Q: The target is an Actinomycetes response regulator transcription factor, or possibly one domain of it: MPTIALVDDHLLLVETLQAVLRVRGVQTVCFGPELGAELLPSLIAAYPDLVLLDLDLCGFGDSTVLIRPLTAAGIRVLVVTGLSDRLRIALALEQGAIGYQSKAAGFDALLMATERALAHDEPMDRQDRQSMFQELERKRADKAKTLLPFESLTDREQATLLAVCDGLTVSQIAGAWMVSPATVRSHVQRVLGKLGVGSQVQAVSMAMRSGWLALLTAQPSR

The starting minibinder is: MNAEFRRLLRELNRRFARAERDGTASPDLYADAIRALSREASRQLRRAGGDERADIEIKKDAFNAVMRVRAAADRVFGPDKFRRYRRRRRR

Modelled complex:
């Protein structure tokens, strides 16, 4: 008798799935976000044939972090979500989820995807899967393209941009580095030119939207 | 989906369309709609008197109706914004 773990805080869905699956000879066990750090060990200990995992799991944070450990333990994961964020779904598939099913497509579609997953058949449309991976790769390429201008900045130019992003004026930067304001203005103009923008405000916006600042804070020094 | 849920969804969709055209659509509009669907589901479940087959069909219809409203709200506000708003109100 197959066992499905339902990881979803949507009570109506969980109760309905349990009732229908029971009639079809499928056992269910339910896990909620309240388990916190115990959620993953509990799922592994239960060792279900399939996990139906909600990406919109209130109070848990990003539930996609569960997918790779579950897959590594030999547990198959089907993503079930009301989210329309195709990039998050693509990331879940990349981490090893066997497929995805939209809650918006309706209950019968969800039940069909679940039964296909139990039968080890393809639970989602193959073209949709390919489309999501293509969209993810396009997004990664676009991000790399937006970060490219920052690669042309010298170490001093990067430090200048970071100081400007921290809200320092040209005079304050000049004082801190013990150089002339004219020297700092020259660095700022070089930064603006290399980034292809016309103002410090535009440069700061570009640095924030591209993720360049976040990348600097995430990298360990040295 | 049974006729009562279809009728309620048509009425709610007309309200959504007006508010969206007028620029007055707010998360409360869609959250209130989901509560109306939940009340309708409760009413039908009470009428069914515990019949398991009827209960399952009512719950399936309610789930499908709620997901249609969530999809409409997500198109207007984006998925994360409405989700966070609705969860605060569930408490």
């Amino acid at each position: 008798m197959p066992t499905i773990a339902l990881v979803d805080d949507h009570l109506l869905l969980v109760e309905t799935l349990q009732a229908v699956l029971r009639v079809r000879g499928v056992q269910t066990v339910c896990f909620g976000p309240e388990l916190g750090a115990e959620l993953l060990p509990s799922l592994i200990a239960a060792y279900p044939d399939l996990v139906l995992l909600d990406l919109d799991l209130c109070g848990f944070g990003d539930s996609t972090v569960l997918i790779r450990p579950l897959t590594a333990a030999g547990i198959r994961v089907l993503v079930v979500t009301g989210l329309s964020d195709r990039l998050r779904i693509a990331l879940a598939l990349e981490q090893g989820a066997i497929g995805y099913q939209s809650k918006a497509a309706g209950f019968d579609a969800l039940l069909m995807a679940t039964e296909r997953a139990l039968a080890h058949d393809e639970p989602m449309d193959r073209q949709d899967r390919q489309s999501m991976f293509q969209e993810l790769e396009r997004k990664r390429a676009d991000k790399a393209k937006t970060l490219l201008p920052f690669e042309s900045l010298t170490d001093r130019e990067q430090a200048t941009l970071l100081a400007v992003c921290d809200g320092l004026t040209v005079s304050q930067i000049a004082g801190a580095w013990m150089v002339s304001p004219a020297t700092v203005r020259s660095h700022v103009q070089r930064v603006l030119g290399k980034l292809g923008v016309g103002s410090q405000v535009q440069a700061v916006s570009m640095a924030m939207r591209s993720g360049w600042l976040a990348l600097l804070t995430a990298q360990p020094s040295r | 989906m049974n006729a009562e849920f279809r009728r309620l969804l048509r009425e709610l969709n007309r309200r959504f369309a007006r508010a969206e055209r007028d620029g007055t659509a707010s998360p409360d509009l869609y959250a209130d709609a989901i509560r109306a669907l939940s009340r309708e589901a409760s009413r039908q479940l009470r009428r069914a008197g515990g019949d398991e087959r009827a209960d399952i069909e009512i719950k399936k219809d309610a789930f499908n109706a709620v997901m249609r409203v969530r999809a409409a709200a997500d198109r207007v506000f984006g998925p994360d914004k409405f989700r966070r708003y609705r969860r605060r109100r569930r408490r």

A: All structures and binding effects here are computed rather than measured, and may be mistaken.

Q: What's the verdict on N64H/R83K?

A: Unfavourable, with much weaker predicted binding. In the starting design, binder Asn64 hydrogen-bonds to the backbone of target Phe107, and Arg83 forms a salt bridge with target Asp56. The variant has no reliable placement on the target, so either mutation could be responsible.

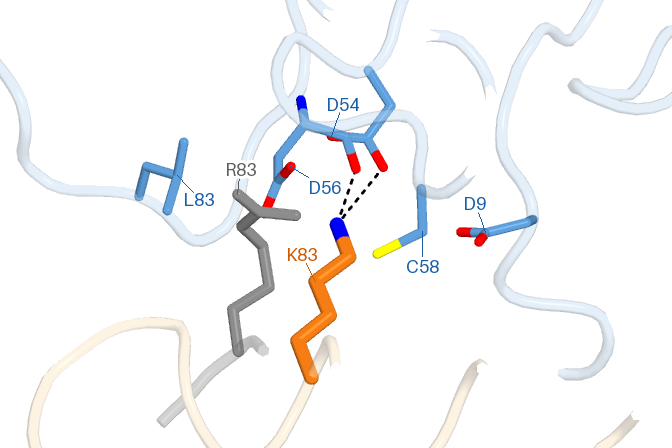
R83K near target Asp56 and Cys58, with the old side chain gray, the new one orange and target residues blue. Only one of the repeated predictions is pictured each time, with dashes for its possible hydrogen bonds; the description keeps to bonds found in a majority of the models.

Q: Does K60L/R83H weaken the interaction?

A: Yes, the predicted interaction is far weaker, with no dependable binding mode. Binder Lys60 normally lies against target Phe107 and pairs with Asp108. Leucine and a mostly neutral histidine probably forfeit the salt bridges to both Asp108 and Asp56.

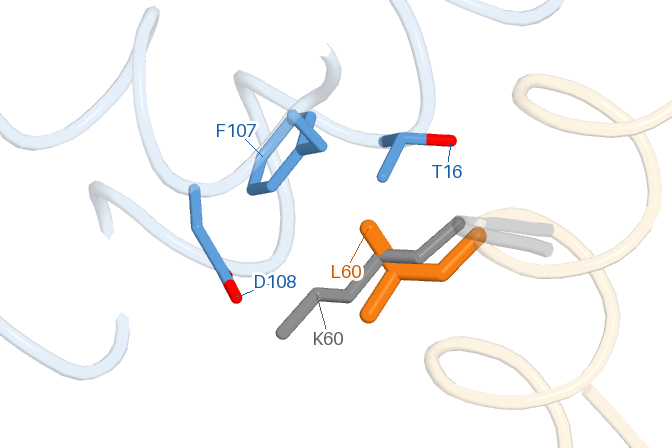
K60L beside target Phe107 and Asp108.

Q: Give a verdict on K60L/A62D/R87L: tighter, looser, or same binding?

A: Much looser in the prediction, and the pose is uncertain. Lys60 again loses its charge, Ala62 becomes an acid beside target Leu12, and Arg87 is replaced where it meets target Cys58. Any of these might contribute.

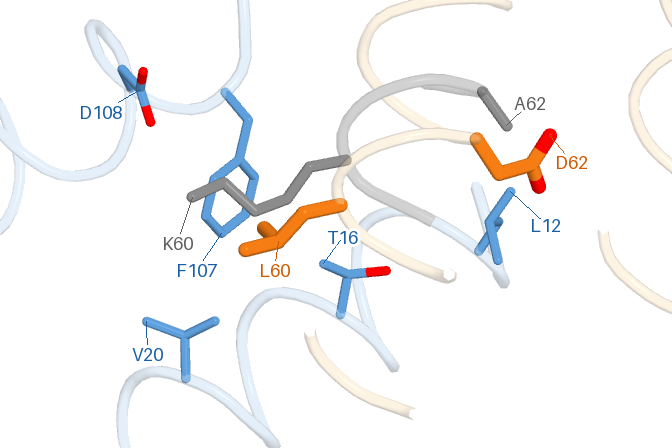
K60L and A62D with target Leu12, Phe107 and Asp108.

Q: What's the verdict on F63K/N64K/R87W?

A: Strongly unfavourable for predicted binding, with no convincing complex. Binder Phe63 ordinarily nestles among target His10, Leu12, Leu13, Lys103 and Phe107. A charge likely suits that largely hydrophobic pocket poorly, though the Asn64 and Arg87 contacts are at stake too.

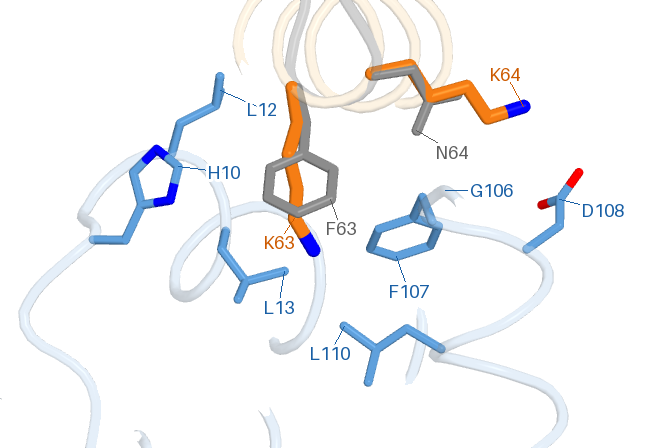
F63K and N64K, overlaid on the earlier design's pose, near target Leu12, Leu13 and Phe107.

Q: Does F63Y/N64Y/M67Y weaken the interaction?

A: Yes, it's expected to weaken greatly, and no trustworthy pose emerges. Three tyrosines may crowd the surface where binder Phe63 and Asn64 meet target Phe107 and Met67 meets Lys103.

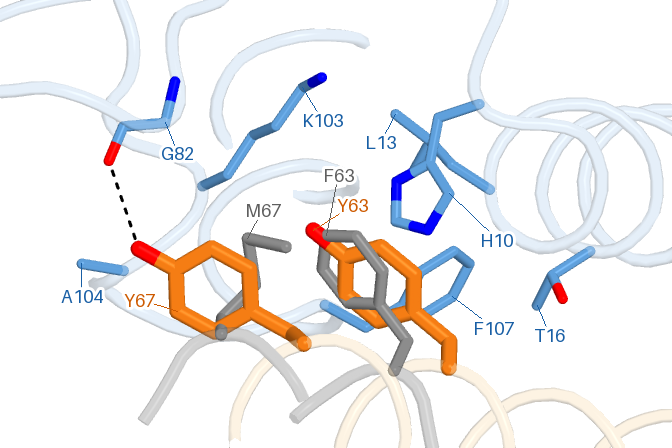
F63Y and M67Y with target His10, Lys103 and Phe107.

Q: Tighter, looser, or the same for F63Q/R70Q?

A: Far looser, as modelled, without a settled binding mode. Glutamine offers neither Phe63's ring for the pocket nor Arg70's charge for target Asp56. The starting design remains the current lead.

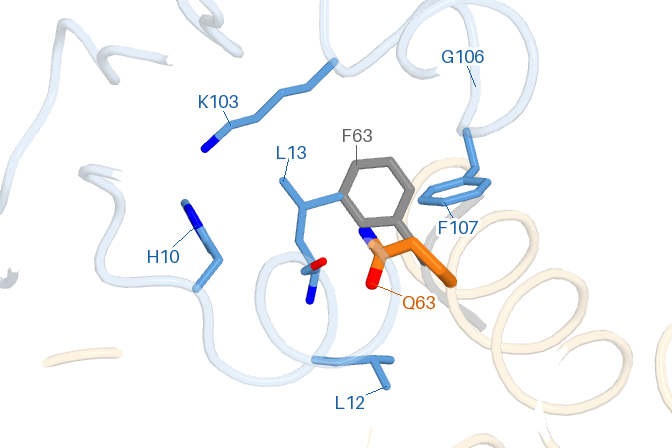
F63Q among target His10, Leu12, Leu13 and Phe107.

Q: What's the verdict on M67E/Y85I?

A: Favourable: predicted binding improves, making this the current lead. Glu67 rests against target Lys103 as methionine did, and opposite charges may help, although no salt bridge appears. Binder position 85 has no lasting target contact before or after. Binder Asp74 also gains a hydrogen bond to target Ser84.

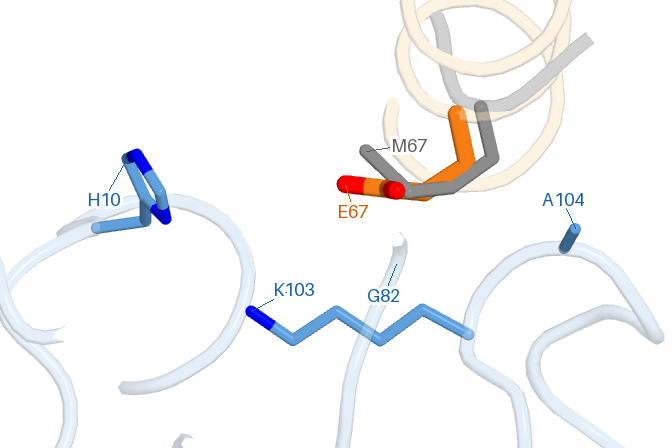
M67E near target Lys103 and Ala104.

Q: Does R70N/R87H/R89L weaken the interaction?

A: No, the modelled interaction tightens, and all three mutations carry forward. His87 sits against target Cys58, which Arg87 only grazed in the previous lead. Asn70 gives up the hydrogen bond Arg70 had by then with target His10, and position 89 stays out of steady contact. Meanwhile, binder Arg90 gains a salt bridge with target Asp9, so the benefit may be partly indirect.

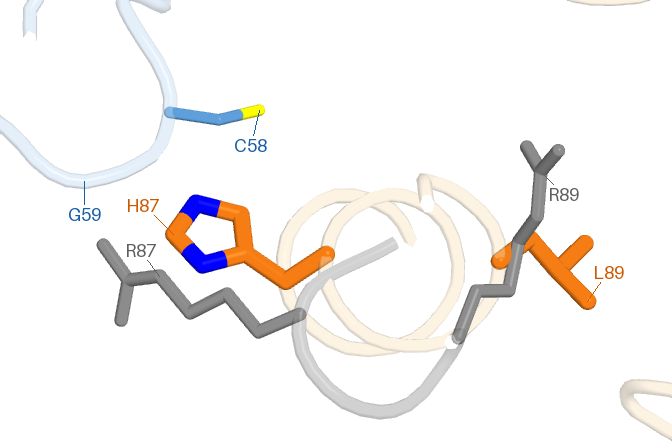
R87H and R89L with target Cys58 and Gly59.

Q: Give a verdict on N64D/H87R/R90F: tighter, looser, or same?

A: Looser, according to the prediction. Asp64 retains the bond to target Phe107's backbone and adds contact with Gly106, while Arg87 still reaches Cys58. Phe90, however, loses arginine's hold on target Asp9 and Cys58. That may contribute, and a new contact between binder Phe82 and target Leu83 doesn't rescue the variant.

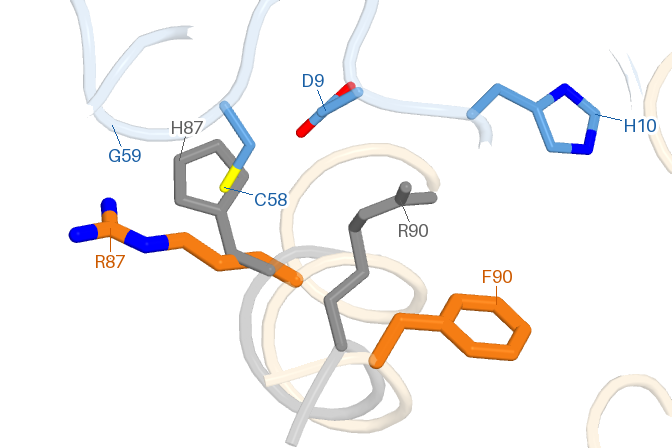
R90F and H87R near target Asp9 and Cys58.

Q: What's the verdict on K59I/R90E?

A: Unfavourable, with far weaker computed binding and no credible pose. Binder Lys59 lies along target Leu12 and Thr16, where branched isoleucine may fit differently. Glu90 puts a negative charge where arginine paired with target Asp9, plausibly causing repulsion.

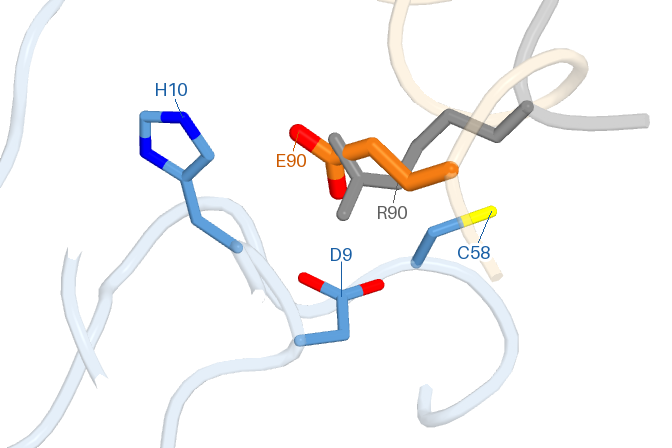
R90E with target Asp9, His10 and Cys58.

Q: Does V66F/A71V weaken the interaction?

A: No, it's predicted to tighten, and this becomes the current lead. Binder Val66 only brushed target His10, whereas Phe66 settles against Leu12. Val71 lightly touches target Ala104, where alanine made no steady contact. Extra hydrophobic coverage probably helps, though the two contributions can't be separated.

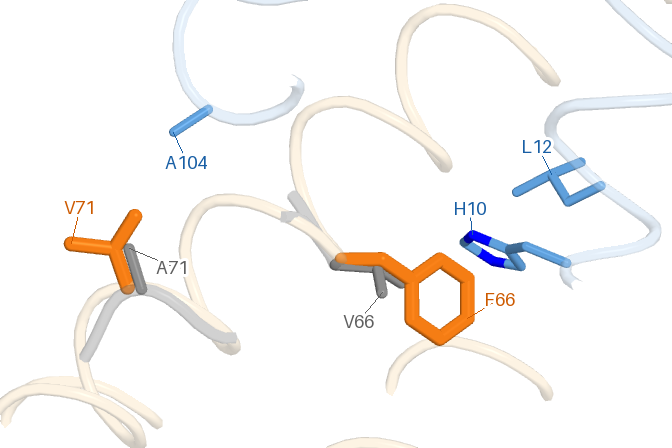
V66F and A71V with target His10, Leu12 and Ala104.

Q: Tighter, looser, or the same for K59R/E67F?

A: Much looser, as computed. Arg59 keeps target Thr16 and forms a salt bridge with Glu15, but leaves Leu12. Phe67 adds target Gly82 and Ala104 to its Lys103 contact, and binder Arg90 gains a hydrogen bond to Asp9's backbone. These additions don't explain the decline; losing the Leu12 contact or the acid beside Lys103 might.

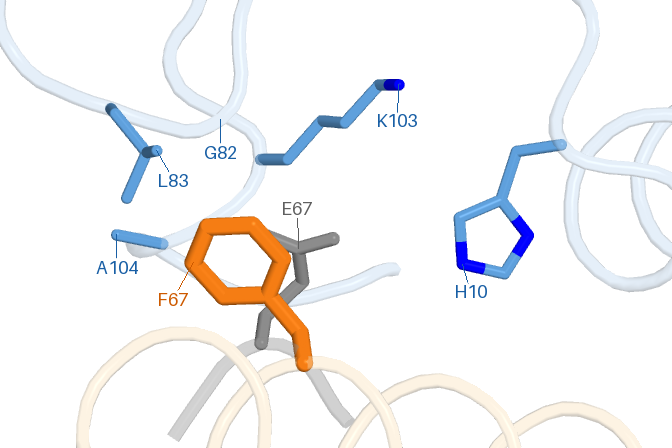
E67F near target Gly82, Lys103 and Ala104.

Q: What's the verdict on K59A/P79A?

A: Unfavourable: predicted binding falls sharply. Ala59 still meets target Thr16 but no longer reaches Leu12, suggesting that lysine's long carbon chain is useful. Binder position 79 has no steady target contact either way, though replacing proline could affect its helix.

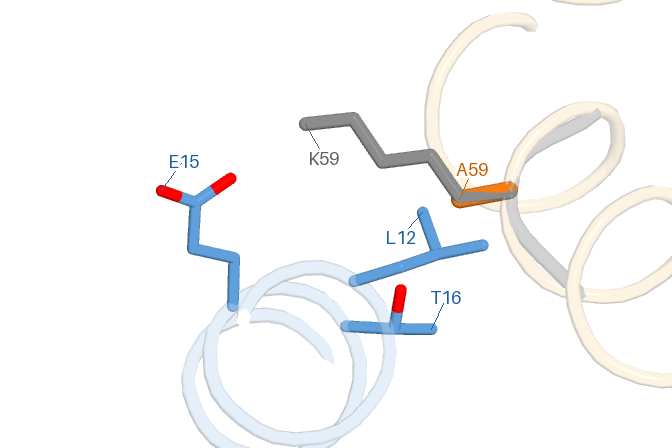
K59A beside target Leu12, Glu15 and Thr16.

Q: Does E67Q/R90N weaken the interaction?

A: No, the predicted interaction is essentially unaffected, and the current lead stays. Gln67 preserves the contact with target Lys103. Asn90 loses target Asp9 and just skims Cys58, while binder Phe63 loses contact with His10. So neither the charge at 67 nor the Asp9 salt bridge looks indispensable, at least in this combination.

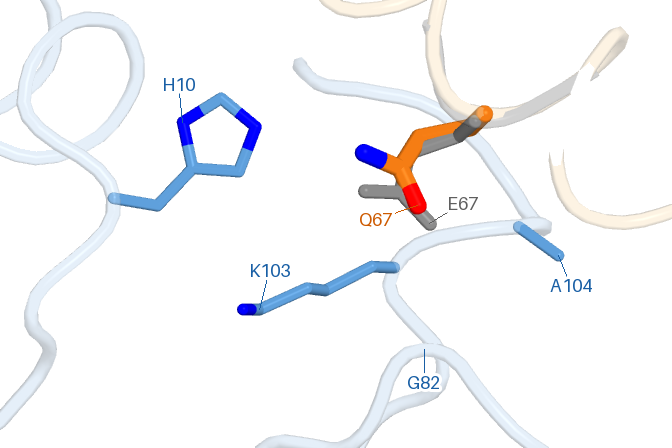
E67Q near target Lys103 and Ala104.

Q: Give a verdict on K60N/E67D/P79H: tighter, looser, or same?

A: Far looser in the model, with no reliable placement. Asn60 lacks lysine's reach along target Phe107 and its charge for Asp108, and Asp67 shortens the side chain facing Lys103. Pro79 also changes, so the cause stays open.

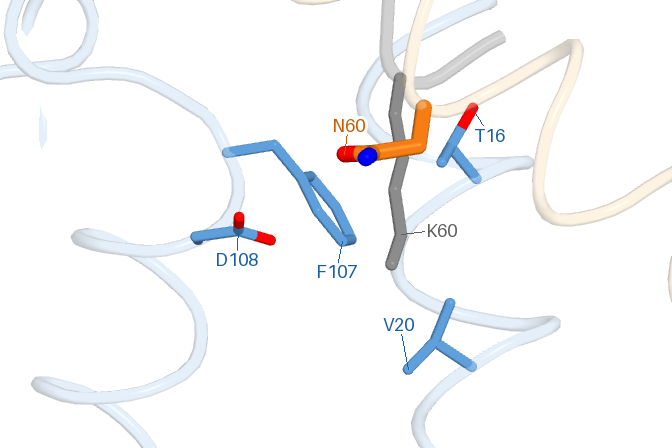
K60N beside target Phe107 and Asp108.

Q: What's the verdict on K59M/R90D?

A: Unfavourable, with weaker predicted binding. Met59 maintains lysine's contacts with target Leu12 and Thr16. Asp90 replaces the salt bridge to target Asp9 with two nearby negative charges, making repulsion the likelier explanation.

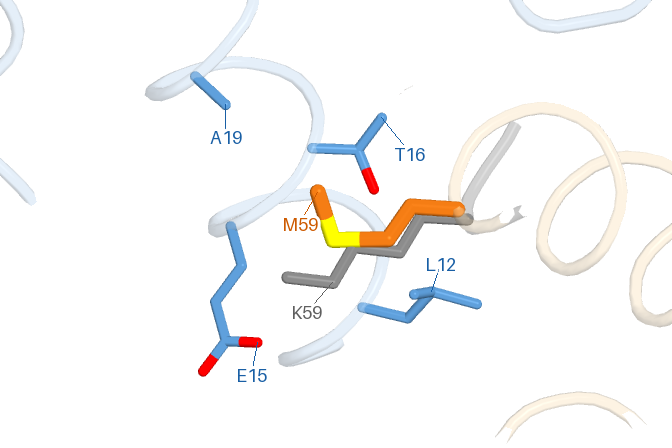
K59M with target Leu12, Glu15 and Thr16.

Q: Which design is best overall?

A: The one combining M67E/Y85I, R70N/R87H/R89L and V66F/A71V. It has a confidently modelled interface and is predicted to bind far better than the starting design.

Its sequence is: MNAEFRRLLRELNRRFARAERDGTASPDLYADAIRALSREASRQLRRAGGDERADIEIKKDAFNAFERVNVAADRVFGPDKFRRIRHRLRR

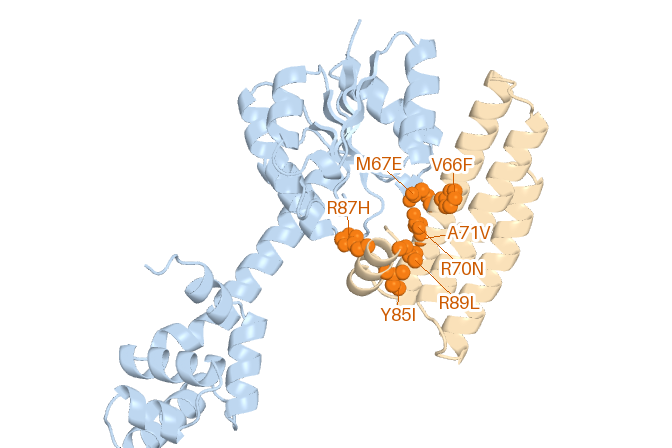
The whole final complex, with the target pale blue, the binder pale orange and side chains that differ from the start as orange spheres.

Q: What does this target want from a binder?

A: The predictions favour a hydrophobic centre on the binder's third helix: Phe63 in the pocket around target Leu12, Leu13 and Phe107, Phe66 against Leu12, and Ile56 against Ala19. Around it, they favour Lys59 along target Leu12 and Thr16, Lys60 pairing with Asp108, and Asn64 bonding to Phe107's backbone. Position 67, facing target Lys103, appears to suit glutamate or glutamine.

A second patch favours positive and hydrogen-bonding side chains. Binder Arg83 and Arg86 pair with target Asp56, although Arg83 also lies near the like-charged target Arg88. Binder His87 bonds to Asp56 and touches Cys58, while Arg90 pairs with Asp9, with asparagine apparently tolerated instead.

The predictions argue against acids at 90, aromatic rings at 67, and replacing Lys59, Lys60, Phe63, Asn64 or Arg83. Every variant changes several residues, so these preferences are inferences from combinations.